# Antibody Fv variants against the SAM domain of StAR-related lipid transfer protein 13

The target is the SAM domain of human StAR-related lipid transfer protein 13.

Target sequence: QQEIEAKEACDWLRAAGFPQYAQLYEDSQFPINIVAVKNDHDFLEKDLVEPLCRRLNTLNKCASMKLD

Starting Fv, with VH and VL each numbered sequentially: VH: QITLKESGPTLVKPTQTLTLTCTVSGFSLTDYYVNWIRQPPGKALEWLGVIGESGYASYNAAFMSRLTITKDNSKNQVVLTMNNMDPVDTATYYCARALGDGNKLVAAYWGQGTLVTVSS VL: DIQMTQSPSSLSASVGDRVTITCKASQDISDKLAWYQQKPGKAPKLLIYDASSRHTGVPDRFSGSGYGTDFTFTISSLQPEDIATYFCQQYKKTPPTFGQGTKLEIK

The two are predicted to dock like this:
């Protein structure tokens, strides 16, 4: 379940132009500060930033559960 | 006296990776975005990408598969890496500080540029 | 991507003339347009941002206007040092895109 959600989020990130976040997840660099990410992308269209933040939040949750 | 200066190799062979370093002074990389922009000889400027205050980058979709922008705030350096160079990538490469305050993609202060030639 | 089309592609004028350059966007960009000056062998220099605001240190003879898709850049009284190529840039949507430039020469 978590592995499927994380893979789907990473696949979306690569296709949407954010492969760096998929790589950070694979390198165990999550959780990430989503507020900082949003701030650094604040010139992008809202319909791109909202799905980005959703996928990053999914990966934050997946990373937290892996520590169990 | 805000300054930016691009440095790196000026000649690259096809398929090689280009790495350019932008060294900045007169401002902090935690306060301003830095853009990378190139100009092929005799052609219009092309935006490559930008790196934000917290170190997260955005890329032009045309280049994002082979482009990485990173920075080191303590060294005042922004680094562009571009894989799989081709002769069509021959251009003058610039780094530029954004104007700021909601104008993150307006290039207010430019480096002098560095010509990168890609040929056999 | 949003295409930026400049007119004219080149222009000759005399010192003291009023010079006008136009830029047309392929879709609405509101006031998110900048103008740059580039002299041969040099980096571009920002002149105007947000369609009409002059950047620090830019002389008042340089001005801009427009909203939406049609924009105008004006030099009120051409000076010898104004020989350059002038570009517009939209930054409403990524990637920001540049016009092909207008080469300005002195008669």
């Amino acid at each position: 379940q978590q592995e499927i959600e994380a893979k789907e989020a990473c696949d979306w990130l690569r296709a949407a132009g954010f492969p760096q976040y998929a790589q950070l997840y694979e390198d165990s660099q999550f959780p990430i500060n989503i507020v900082a990410v949003k701030n650094d992308h604040d010139f992008l269209e809202k319909d791109l930033v909202e799905p980005l933040c959703r996928r990053l939040n999914t990966l934050n949750k997946c990373a937290s559960m892996k520590l169990d | 006296q805000i300054t930016l200066k691009e440095s790196g190799p000026t000649l690259v062979k096809p398929t090689q990776t280009l790495t350019l370093t932008c060294t900045v002074s007169g401002f902090s990389l935690t306060d301003y975005y830095v853009n990378w922009i190139r100009q092929p000889p005799g052609k219009a400027l092309e935006w490559l990408g930008v790196i934000g205050e917290s170190g997260y980058a955005s890329y032009n979709a045309a280049f994002m598969s082979r482009l990485t922008i990173t920075k080191d705030n303590s060294k005042n350096q922004v680094v562009l890496t571009m894989n799989n160079m081709d002769p069509v990538d021959t251009a003058t490469y610039y780094c530029a500080r954004a104007l700021g305050d909601g104008n993150k993609l307006v290039a207010a202060y430019w480096g002098q540029g560095t010509l990168v030639t890609v040929s056999s | 991507d949003i295409q930026m089309t400049q007119s004219p592609s080149s222009l000759s004028a005399s010192v003291g003339d009023r010079v006008t350059i136009t830029c047309k966007a392929s879709q609405d960009i509101s006031d998110k347009l900048a103008w740059y000056q580039q002299k041969p062998g040099k980096a571009p220099k920002l002149l105007i941002y947000d369609a009409s605001s002059r950047h620090t240190g830019v002389p008042d003879r340089f001005s801009g206007s427009g909203y939406g898709t049609d924009f105008t850049f004006t030099i009120s009284s051409l000076q010898p040092e104004d020989i350059a190529t002038y570009f517009c840039q939209q930054y409403k949507k990524t990637p920001p895109t540049f016009g092909q430039g207008t080469k300005l020469e002195i008669k």

All structures and binding outcomes here are computed predictions, and none is an experimental measurement.

## 1. VH L105->F

Mutant VH L105->F is predicted to be strongly affinity-lowering relative to the starting design. The CDR-H3 leucine rests against target F43, whereas phenylalanine yields no reliably modelled complex. The rigid ring may not fit there, but there are no dependable contacts to confirm this.

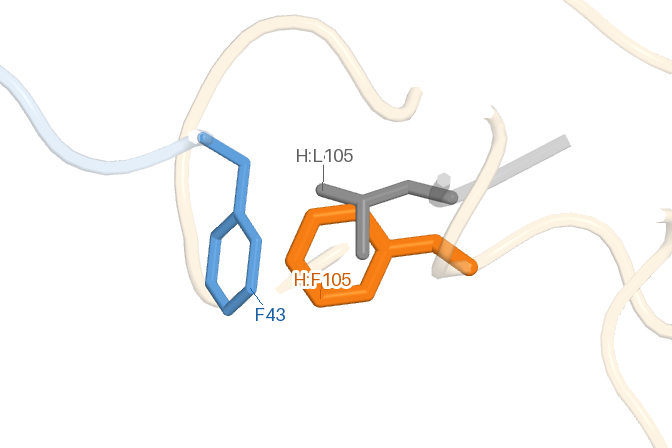
VH L105->F beside target F43, with the old side chain gray, the new one orange and the target residue blue. Dashes in these pictures mark polar contacts in a single prediction; some don't hold up in repeat predictions, and the text doesn't count them.

## 2. VH V50->W

For VH V50->W, predicted affinity stays about level with the starting design, which is retained. The CDR-H2 valine contacts target F43, while tryptophan meets target D40 in a shifted binding pose. VH E53 gains contacts with target A36 and N39, but VH Y33 leaves target F43 and VH G55 loses its hydrogen bond to target D40. Gains and losses may cancel.

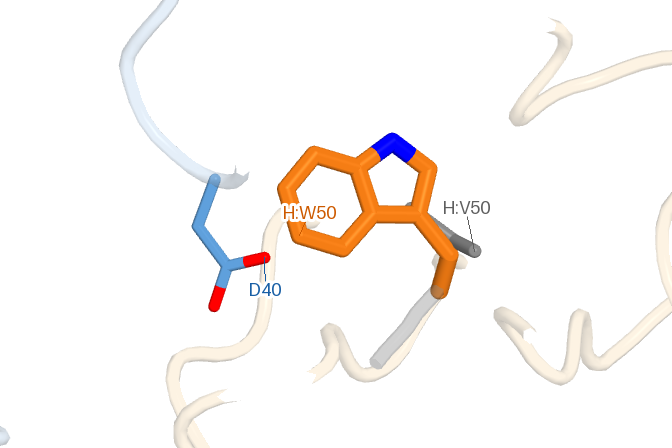
VH V50->W beside target D40, with the old binder overlaid on the new pose.

## 3. VH L105->I

The predicted consequence of VH L105->I is slightly weakened binding, so leucine stays. Both isomers contact target F43, but VL T94 loses touch with that ring, while new hydrogen bonds form to target N39 and D40. Branching nearer the backbone may subtly disturb the hydrophobic fit.

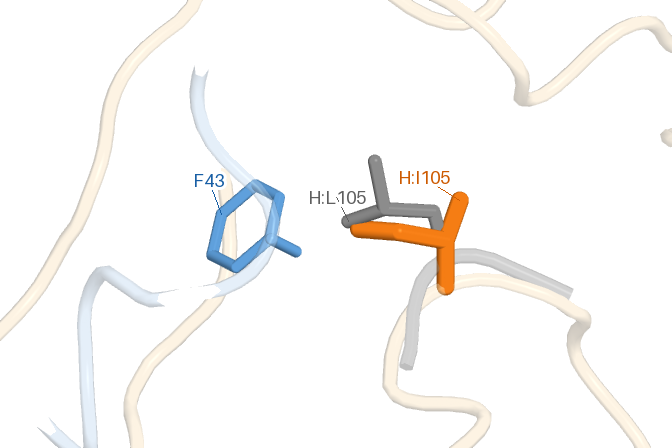
VH L105->I beside target F43.

## 4. VL T94->I

With VL T94->I, engagement with the target is expected to fade, and threonine is kept. Either CDR-L3 residue lies against target F43 and L44. Elsewhere, VH Y33 loses a hydrogen bond to the target D40 backbone and VH Y56 leaves target I32, losses that may outweigh new contacts with target Q20 and E45.

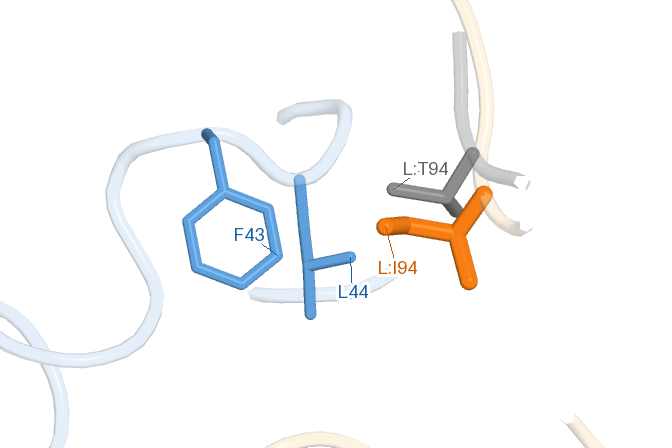
VL T94->I beside target F43 and L44.

## 5. VH G55->Y

The predicted effect of VH G55->Y is much weaker binding, and the substitution is dropped. This CDR-H2 glycine hydrogen-bonds through its backbone to target D40, but the mutant cannot be placed on the target with confidence. The loop may need glycine's small size or conformational freedom to wrap around the aspartate.

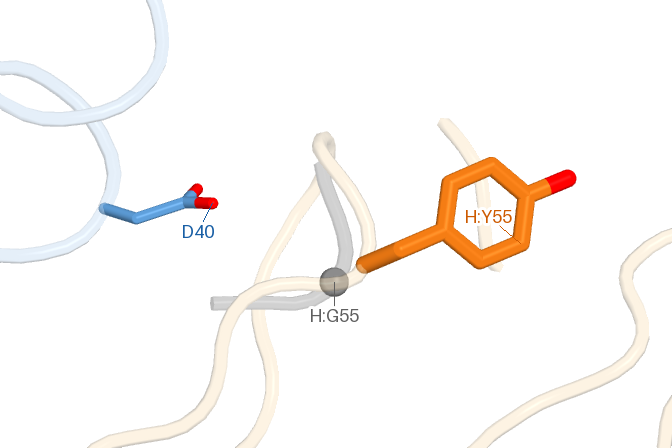
VH G55->Y beside target D40.

## 6. VH S54->Y

Mutant VH S54->Y is predicted to be affinity-enhancing and becomes the best design so far. Serine at this CDR-H2 position offers only a backbone hydrogen bond to target D40. Tyrosine keeps that bond and also lies against target A36, N39 and D40, probably burying more of the helix surface without disturbing the loop.

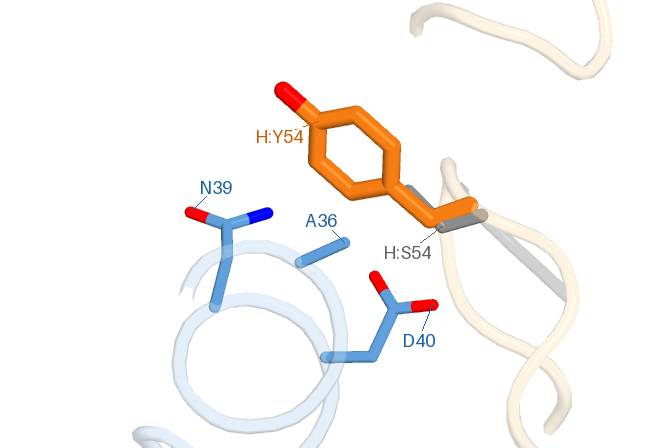
VH S54->Y beside target A36, N39 and D40.

## 7. VH Y59->T

For VH Y59->T, predicted affinity falls relative to the best design so far, so tyrosine stays. The CDR-H2 tyrosine only grazes target Q20, and threonine merely brushes target G17. The cost appears indirect: VH M64 leaves target G17, and VL K93 loses its salt bridge to target E45.

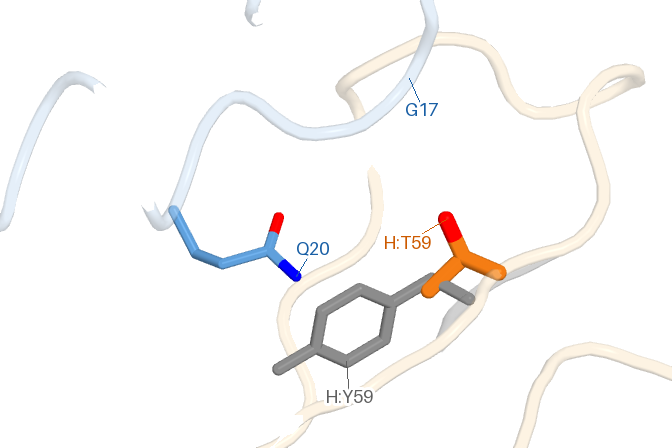
VH Y59->T beside target G17 and Q20.

## 8. VH Y54->E

The computed consequence of VH Y54->E is weakened binding, and tyrosine is retained. Glutamate preserves the backbone hydrogen bond and the contacts with target A36 and D40, but loses target N39. It probably covers the helix less well than the ring, and its charge may repel target D40.

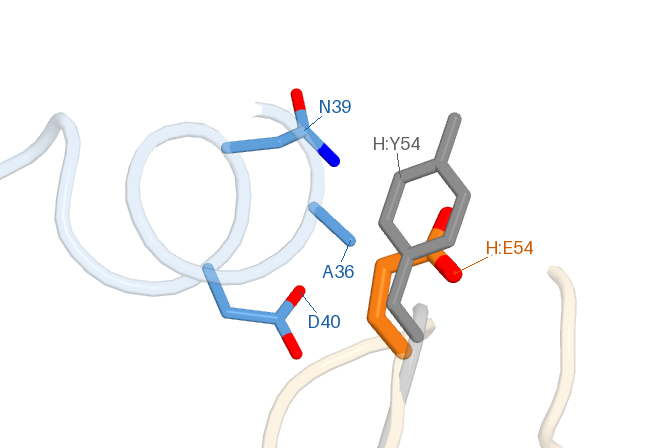
VH Y54->E beside target A36, N39 and D40.

## 9. VH S58->F

With VH S58->F, engagement is expected to intensify greatly, making this the best design so far. The CDR-H2 serine hydrogen-bonds to target H41 and touches target F43. Phenylalanine gives up that bond but nestles among target F18, H41, F43 and L44, probably filling a largely hydrophobic patch. VH Y33 also gains a hydrogen bond to target D42, and VH Y59 settles against target Q20.

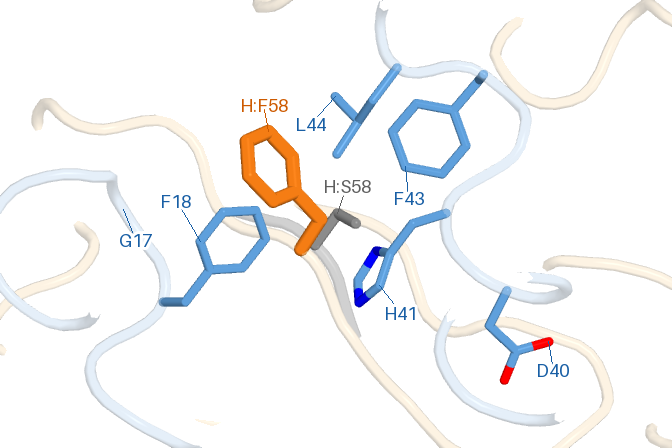
VH S58->F among target F18, H41, F43 and L44.

## 10. VH L105->S

The predicted effect of VH L105->S is much weaker binding, so leucine remains. Serine scarcely reaches target F43, against which leucine packs, and VH Y59 and M64 lose their respective contacts with target Q20 and G17. New contacts, including one between VH W47 and target F43, apparently cannot replace the missing nonpolar bulk.

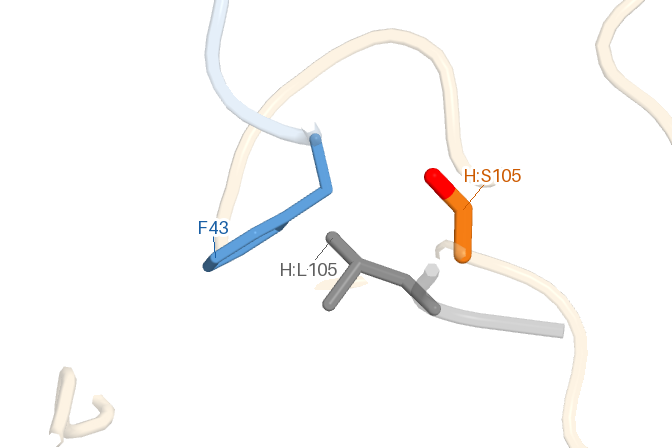
VH L105->S beside target F43, with the old binder overlaid on the new pose.

## 11. VH A57->T

Mutant VH A57->T is predicted to be slightly affinity-enhancing and is carried forward. The CDR-H2 backbone here keeps its hydrogen bond to target Q20 and adds one to target H41. Because the new bond involves the backbone, threonine may help by adjusting the local conformation.

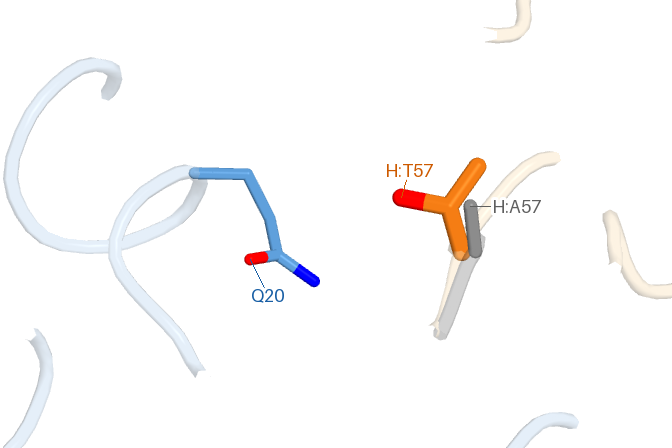
VH A57->T beside target Q20.

## 12. VH V50->Y

For VH V50->Y, predicted affinity falls sharply relative to the best design so far, and valine is kept. Tyrosine retains contact with target F43 and hydrogen-bonds to target H41 and the D40 backbone. However, VH T57 and F58 both lose target H41, and VH Y33 loses its bond to target D42. Tyrosine may displace more valuable interactions. Size alone is an unlikely explanation, since tryptophan is tolerated in the starting design, albeit with a shifted pose.

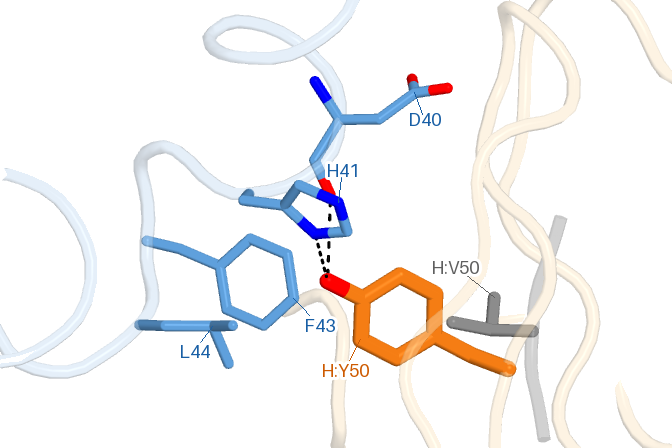
VH V50->Y beside target D40, H41, F43 and L44.

## 13. VH F58->H

The modelled consequence of VH F58->H is weakened binding, so phenylalanine stays. Histidine touches the same target residues, F18, H41, F43 and L44, but its smaller, more polar ring probably suits them less well. The salt bridge from VL K93 to target E45 also gives way to a simple contact.

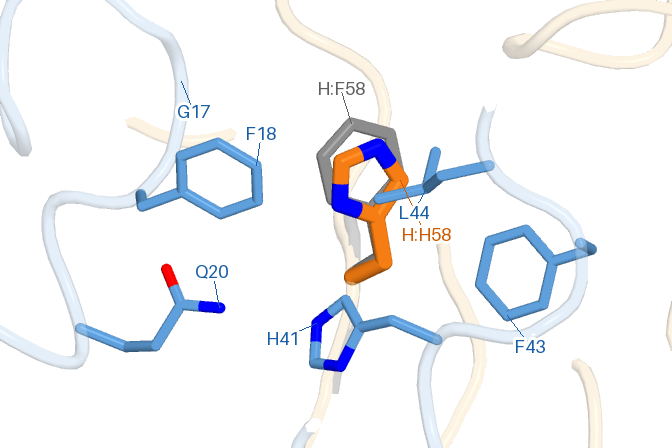
VH F58->H among target F18, H41, F43 and L44.

## 14. VL T94->R

With VL T94->R, engagement is expected to fade, and the substitution is dropped. Arginine trades threonine's contacts with target F43 and L44 for one with target L48, while VH T57 and F58 lose target H41. A long, charged side chain seems poorly matched to this hydrophobic patch.

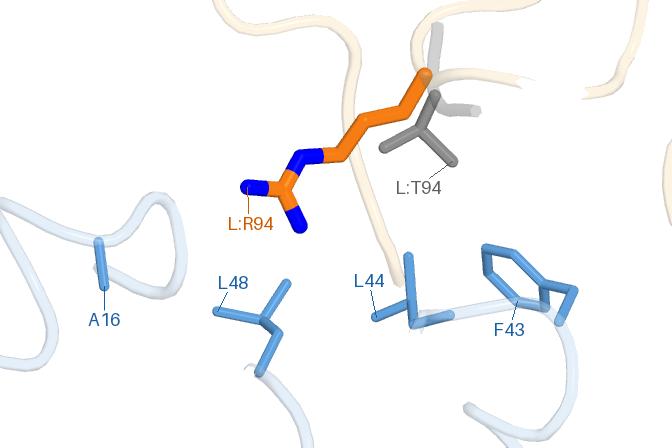
VL T94->R beside target A16, F43, L44 and L48.

## Overall best design

The overall best design carries VH S54->Y/A57->T/S58->F. It is predicted to bind far better than the starting design, with a confidently modelled interface.

Final sequence: VH: QITLKESGPTLVKPTQTLTLTCTVSGFSLTDYYVNWIRQPPGKALEWLGVIGEYGYTFYNAAFMSRLTITKDNSKNQVVLTMNNMDPVDTATYYCARALGDGNKLVAAYWGQGTLVTVSS VL: DIQMTQSPSSLSASVGDRVTITCKASQDISDKLAWYQQKPGKAPKLLIYDASSRHTGVPDRFSGSGYGTDFTFTISSLQPEDIATYFCQQYKKTPPTFGQGTKLEIK

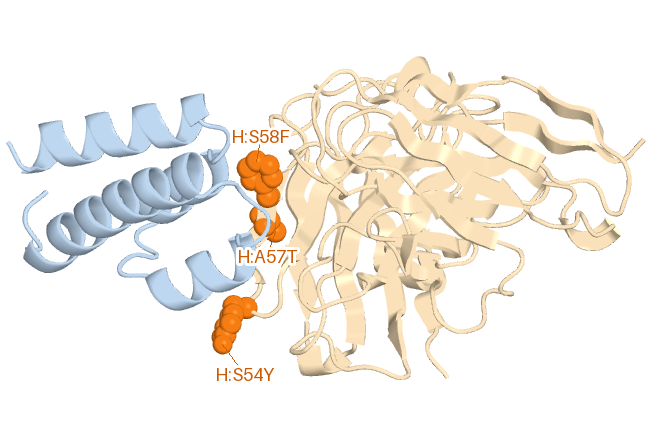
The final complex, with the target pale blue, the binder pale orange and the side chains of VH S54->Y/A57->T/S58->F as orange spheres.

## What the target wants from a binder

The predictions favor closely fitted, mostly nonpolar packing around target F43. Phenylalanine is preferred at VH 58, where it also reaches target F18, H41 and L44. Leucine at VH 105, valine at VH 50 and a compact threonine at VL 94 complete the fit.

Around target D40, they favor backbone hydrogen bonds from VH 53 to 56, with glycine at VH 55 and tyrosines at VH 54 and 56 covering the helix. Threonine at VH 57 adds a little, and tyrosine at VH 59 appears to support other contacts. VH Y33 and the salt bridges from VH K104 to target D42 and VL K93 to target E45 also feature, although no mutant tests them directly.

The predictions disfavor phenylalanine or serine at VH 105, tyrosine at VH 50 or 55, glutamate at VH 54, serine or histidine at VH 58, threonine at VH 59, and isoleucine or arginine at VL 94. Added contacts tend to be favored when they leave the surrounding interactions with target D40, H41 and F43 intact.